Side-chain swaps in a minibinder against a viral PD-(D/E)XK endonuclease-like protein

The target was a viral PD-(D/E)XK endonuclease-like domain-containing protein.

Target sequence: MGLMSDPAIEAVERSLPYEYEADEVMADVAVRVAREVLKPIRELHQPGYGYKLPRTESSRPESFCKHCEVKWPCATAKLIYSAEELER

Starting minibinder: NDYKERIKKKINDVMDERGVSKDEKKIYLKAVDKAIDIAIELLKEHLKDEGDDDDDDDDDEIEKELDRRVDWMADWILNIILELIN

This is the structural model for those sequences.
């Protein structure tokens, strides 16, 4: 029911040409390839905590992407992390 | 054989256009290189497992099919990377 929240599978689904949709071997290779591509990208795009500048007395720490320096999750993170991972 | 370099050049050009850092570019390019190597290894096993090897001349046909599938996979990897670079 809600068990397929795998970013590698989602990337395959977005990009796999329909000619290979029924080819179990090509689909398996695609998923494994996508995982290897996503792995180092996930290491770059991780949440961090900090203050938005300029800091004021009312400023509170917020979650941001350590690499992009934008509010977490960044656009890339939305593509490489599962919905469960992004809930935090 | 030259599909890795084609893909890496294309990705590098897009990364330069978007201002991707030198360190991030290196990581993406390494990922592409590893992903293509994995695809080649897995596709070789698949093509050999199809079990139609009456003689040794089939090696040329297997290599040609392998090249075709790897080239397609390389385009596919490019599409994934381009989405991620945003």
């Amino acid at each position: 029911m809600g068990l397929m929240s795998d970013p590698a599978i989602e990337a395959v689904e977005r990009s796999l040409p329909y000619e290979y949709e029924a080819d179990e071997v090509m689909a398996d290779v695609a998923v494994r390839v996508a995982r290897e591509v996503l792995k180092p990208i996930r290491e770059l795009h991780q949440p961090g905590y900090g203050y938005k500048l300029p800091r004021t007395e009312s400023s509170r720490p917020e979650s941001f992407c350590k690499h992009c320096e934008v509010k977490w999750p960044c656009a890339t993170a939305k593509l490489i992390y599962s919905a469960e991972e992004l809930e935090r | 054989n030259d599909y890795k370099e084609r893909i890496k050049k294309k990705i590098n050009d897009v990364m330069d256009e978007r201002g991707v850092s030198k360190d991030e570019k290196k990581i993406y390019l390494k990922a592409v290189d590893k992903a293509i190597d994995i695809a080649i290894e897995l596709l070789k096993e698949h093509l050999k497992d199809e079990g139609d090897d009456d003689d040794d001349d089939d090696d040329d046909e297997i290599e040609k099919e392998l090249d075709r599938r790897v080239d397609w996979m390389a385009d596919w990897i490019l599409n994934i990377i381009l989405e991620l670079i945003n």

All structures and binding outcomes here were predicted by computation, and none was measured in an assay.

The first design carried E24V/A31P/R69W/L84I. Binder E24 had hydrogen-bonded to target H67, A31 had grazed target E36, V37 and P40, R69 had touched target M26, and L84 had rested against target I41, L79 and I80. Predicted binding was far lower, and the starting binder remained the parent, the best design so far. No reliable pose emerged, although proline may have disrupted binder helix 2.

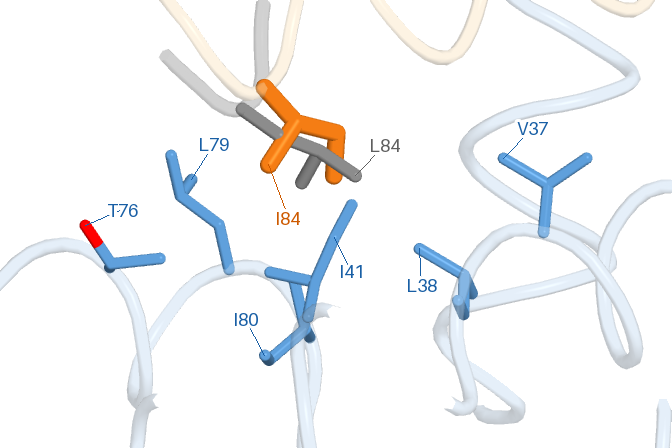
L84I near target I41, L79 and I80, with the old side chain gray, the new one orange and target residues blue. These views use one predicted model apiece and draw its polar contacts as dashes; the discussion ignores those that don't recur across predictions.

The single swap A35G altered a helix 2 alanine that skimmed target V33 and V37. Relative to the parent, it showed a gain in predicted affinity and was kept. G35 made similarly little contact, but binder A31 now met target V37 and binder M73 met target M26. Removing the methyl group probably let the helices settle closer.

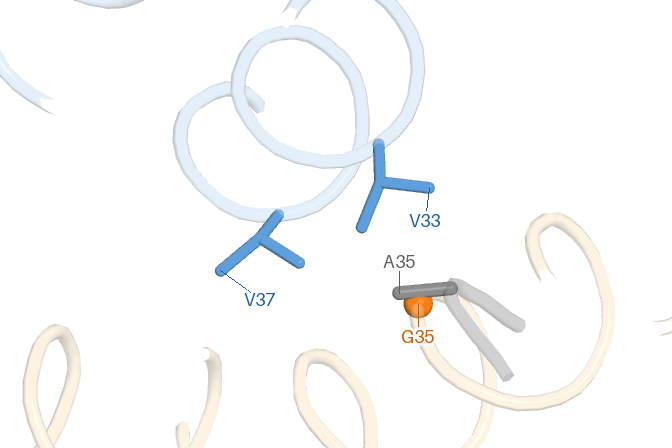
A35G beside target V33 and V37.

Next came A31G/L47I/M73I/W76L. In helix 2, A31 had touched target V37, while L47 had no stable contact. In helix 3, M73 had covered target M26, V29, A30 and V33, and W76 had lain on target V12, A30, V33 and A34 while hydrogen-bonding to S15. The variant was modelled as a far stronger binder and became the parent. I73 retained most of methionine's contacts, L76 met target V12, S15, P17 and A30, and binder W72 gained target A30. Smaller side chains may have seated better on this nonpolar surface, though no swap could be credited alone.

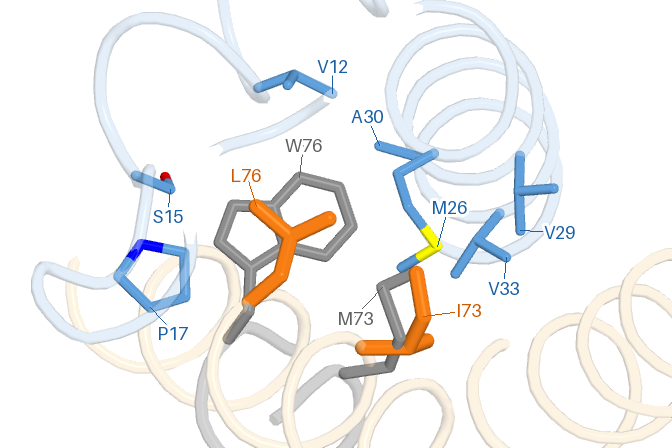
W76L/M73I with target V12, S15, P17, M26, V29, A30 and V33.

I80S/L84S replaced binder I80, which had contacted target A34, and L84, which had contacted target L79 and I80. Computed binding fell sharply, and the binder could not be placed with confidence. Small, polar serines presumably left this hydrophobic patch poorly covered.

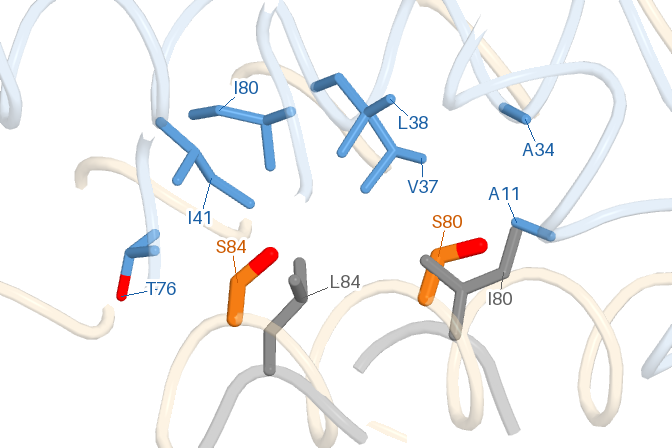
L84S/I80S near target A11, A34, I41 and I80.

In I27R/L76I, the original I27 had lain against target P40, I41 and L44, and L76 against target V12, S15, P17 and A30. The design lost predicted affinity relative to the parent. The pose shifted, R27 kept only target P40, and I76 made only glancing contact. Isoleucine branches nearer the backbone than leucine and may have fitted position 76 less well.

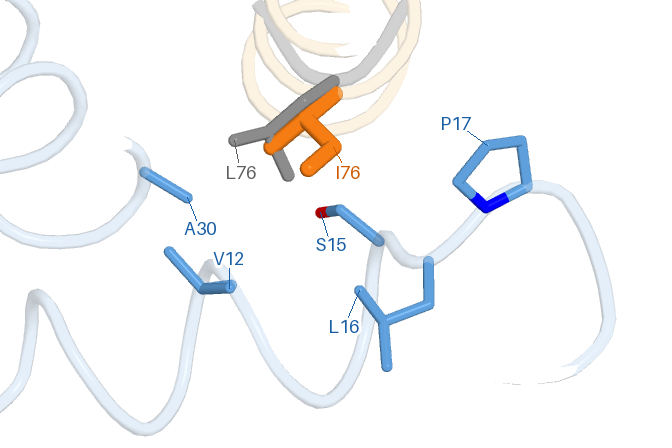
L76I with target V12, S15, L16, P17 and A30.

G31Y/R69W changed a glycine lying close to target E36, V37 and P40 and an arginine touching target M26. The model rated it a far weaker binder than the parent and gave no dependable pose. Either aromatic ring could have crowded the interface.

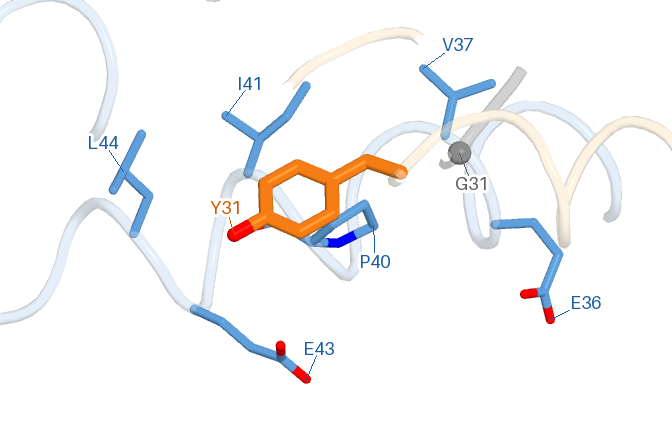
G31Y, laid onto the parent's pose, near target E36, V37, P40 and L44.

E24N/I38L/A39S/L42F lay entirely in helix 2. E24 had grazed target H67 and A39 target V29 and V33, while I38 had contacted target E36 and L42 target V29 and R32. Predicted binding was lower. N24 hydrogen-bonded to target H67, L38 moved to target R32, and F42 met target V25 and V29. Binder K34 lost target E36 and binder E50 approached the like-charged target D23, which may have offset the new contacts.

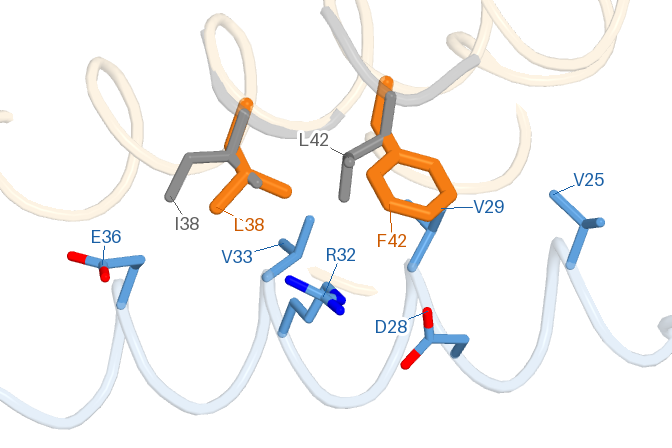
L42F/I38L with target V25, V29, R32 and E36.

L76A/L84E exchanged two binder leucines, one on target V12, S15, P17 and A30, the other on target L79 and I80. Compared with the parent, it showed a large loss of computed affinity. No trustworthy pose resulted. Alanine likely underfilled its site, while glutamate brought a charge to a nonpolar one.

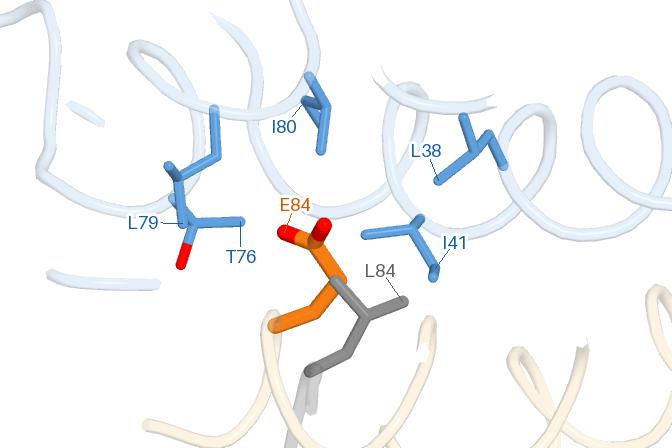
L84E near target L38, I41, T76, L79 and I80.

In K34Y/A39L/L76W/I81L, K34 had touched target E36, L76 had occupied the site around target V12 and P17, and A39 and I81 had only brushed the target. The variant was predicted to bind more weakly than the parent. Y34, L39 and L81 gained packing against target P40, V33 and V37, respectively. W76 regained the hydrogen bond to target S15 but lost V12 and P17, suggesting that nonpolar fit there mattered more than the bond.

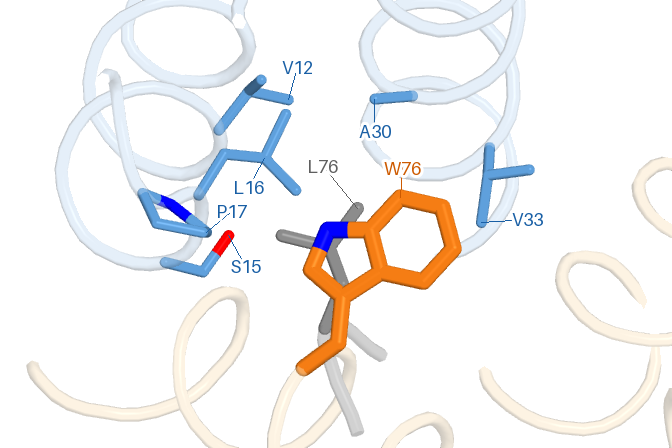
L76W with target V12, S15, P17, A30 and V33.

L43M/E83L replaced L43, which had rested on target V29, and E83, which had touched target L79 and formed a salt bridge with target R14. Modelled binding decreased. M43 moved to target M26, and L83 kept only target L79. The missing salt bridge was a plausible cause.

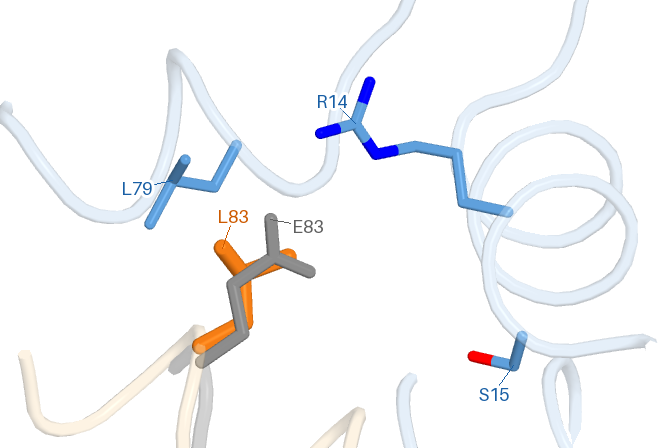
E83L beside target R14, S15 and L79.

G31Y/G35E/W72Y/E83V changed two glycines with little contact, the glutamate paired with target R14, and W72, which had spanned target L16, P17, Y20, M26 and A30. Predicted affinity dropped far below the parent's. Y31 reached target P40 and L44, which binder I27 lost, and E35 sat near the like-charged target E36. Y72 lost target P17 and V83 lacked the salt bridge. Crowding, repulsion and lost contacts may all have contributed.

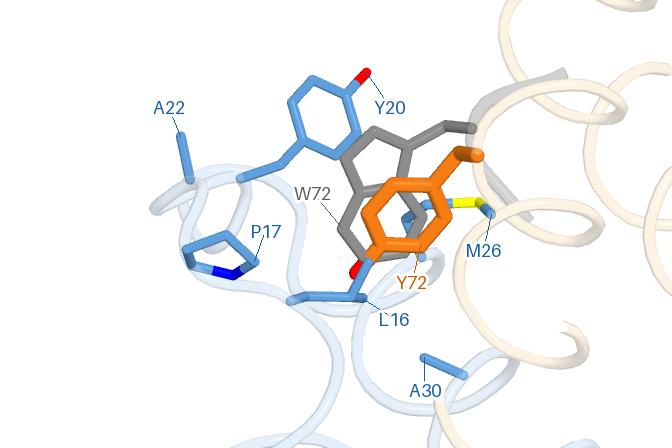
W72Y with target L16, P17, Y20, M26 and A30.

R69W/I73F altered two helix 3 residues that had shared target M26, with I73 also touching target V29 and V33. By the model's reckoning, this was a much weaker binder. The pose shifted, taking W69 to target P40 and F73 to target V37 and P40. The larger rings may not have fitted the original site.

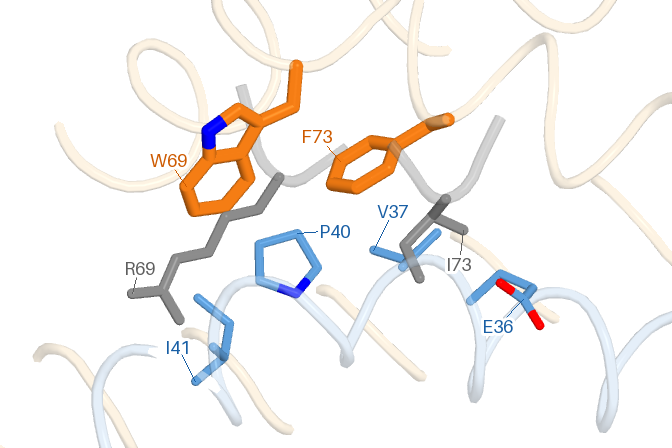
I73F/R69W near target V37 and P40, with the old binder laid onto the new pose.

W72Y was then made alone, at the residue covering target L16, P17, Y20, M26 and A30. Predicted binding was far lower. The binder adopted a different pose, with Y72 on target P40. Tryptophan's broad ring system apparently anchored helix 3 between the target's loop and helix in a way the smaller tyrosine could not.

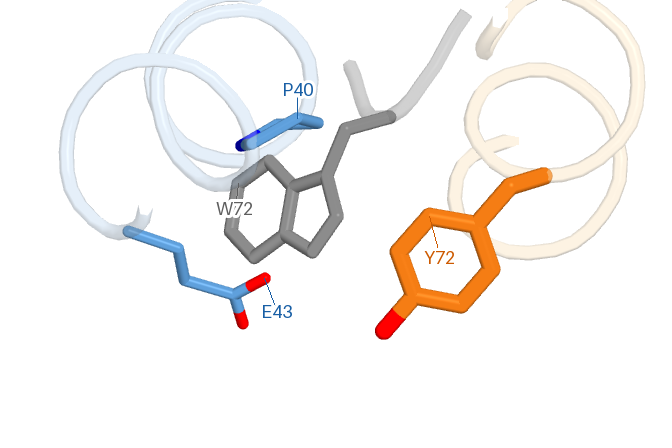
W72Y near target P40 and E43, with the old binder laid onto the new pose.

In I38T/R69A/N79Y/E83R, I38 had touched target E36 and R69 target M26, N79 had hydrogen-bonded to the backbone of target S15, and E83 had paired with target R14. The design showed a steep loss of predicted affinity against the parent. Its pose was uncertain, but removing both polar links and setting arginine opposite target R14 offered a likely explanation.

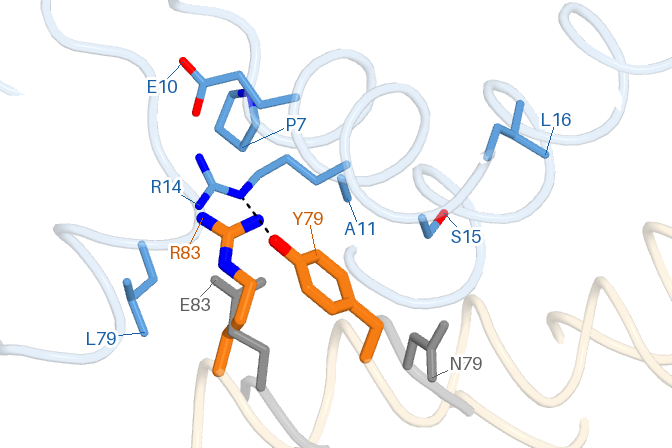
N79Y/E83R near target A11, R14, S15 and L79.

K34I/L42D/L43V/N79F changed the binder's contacts with target E36 (from K34), V29 (from L42 and L43), R32 (from L42) and S15 (from N79). The variant was computed to be far weaker than the parent. D42 formed a salt bridge with target R32 and V43 moved to target M26, but F79 lacked the backbone hydrogen bond, and binder D75 and L76 lost target P17. The new charge pair seemingly could not compensate for looser contact along the target loop.

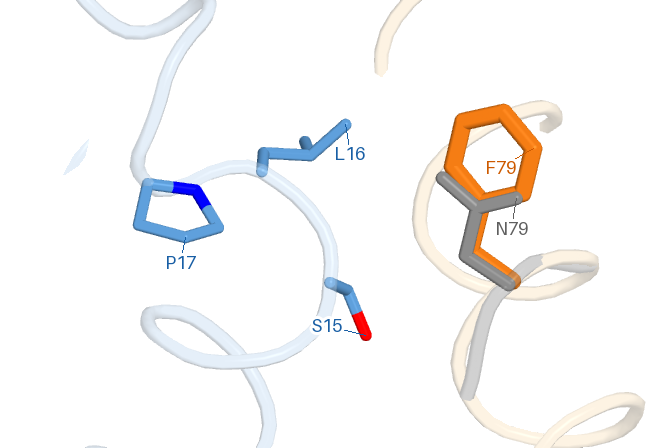
N79F beside target S15, L16 and P17.

In V32I/A39L/E65L/E83K, only E83, the partner of target R14, had made substantial contact. Expected binding was much lower. I32, L39 and L65 still made little or no contact, while K83 put a positive charge beside target R14. Repulsion probably contributed, as may the loss of target V29 by binder L43 and I73.

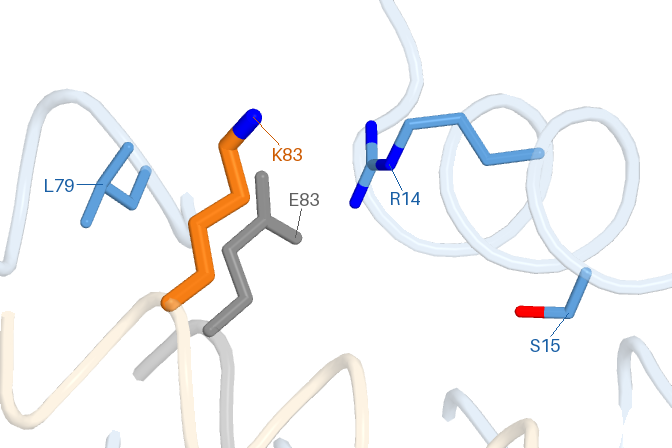
E83K beside target R14, S15 and L79.

K30D/N79V/E83G/L84A replaced K30, which had grazed target P40, and the helix 3 residues that had held target S15, R14, L79 and I80. Relative to the parent, predicted affinity fell greatly. A84 touched target I41 and made a backbone hydrogen bond with target T76, but the polar links to target S15 and R14 disappeared, likely loosening the end of the helix.

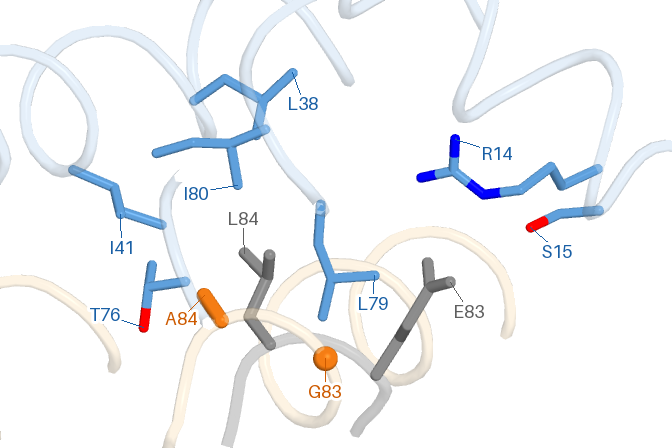
L84A/E83G with target R14, I41, T76, L79 and I80.

I27A/D75A shortened I27, which had contacted target P40, I41 and L44, and D75, which had touched target P17. The model judged it a stronger binder than the parent, and both swaps were kept. A27 retained target P40 and A75 target P17. Binder E24 gained target L44 and a hydrogen bond to target H45, and binder K30 settled on target P40. Alanine may have let helix 2 approach more closely and suited the nonpolar proline better than aspartate, but the swaps were not tested separately.

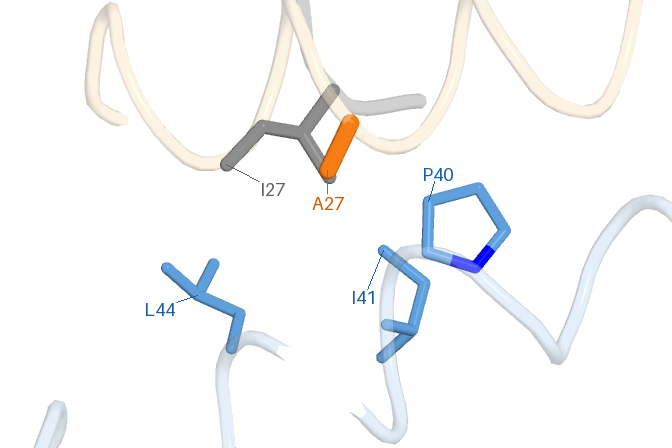
I27A with target P40, I41 and L44.

This last design was the best overall. It carried I27A/A31G/A35G/L47I/M73I/D75A/W76L and was predicted to bind far better than the starting binder, with a confidently modelled interface.

Final sequence: NDYKERIKKKINDVMDERGVSKDEKKAYLKGVDKGIDIAIELLKEHIKDEGDDDDDDDDDEIEKELDRRVDWIAALILNIILELIN

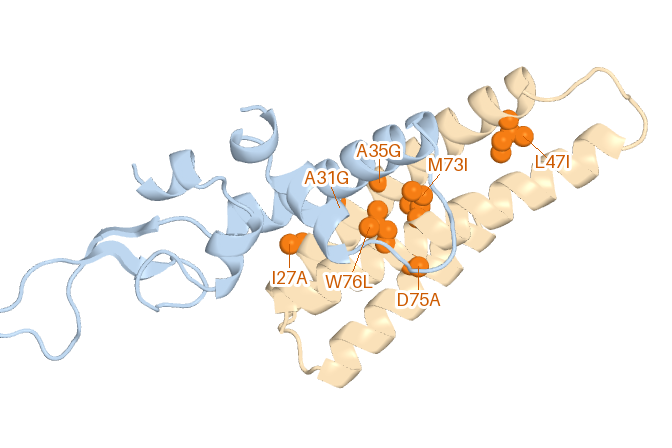
The final complex, with the target pale blue, the binder pale orange and side chains that differ from the start as orange spheres.

Overall, the predictions favored a hydrophobic face on binder helix 3: tryptophan at 72 against target L16, P17, Y20 and M26, medium-sized aliphatic residues at 73 and 76, isoleucines at 77 and 80, and leucine at 84. Alongside it they favored N79 for the backbone of target S15, E83 for target R14, and R69, which in the final model bonded to target Y20 and D23. On helix 2 they favored small residues at 27, 31 and 35, facing the target helix from V33 to P40, and leucines at 42 and 43 over target V29. Designs fared worse with aromatic rings at binder positions 31, 69 or 73, tyrosine at 72, polar residues at 80 or 84, or any tested replacement of E83. Only A35G and W72Y were made alone, so the other preferences were inferred from combined swaps and modelled contacts.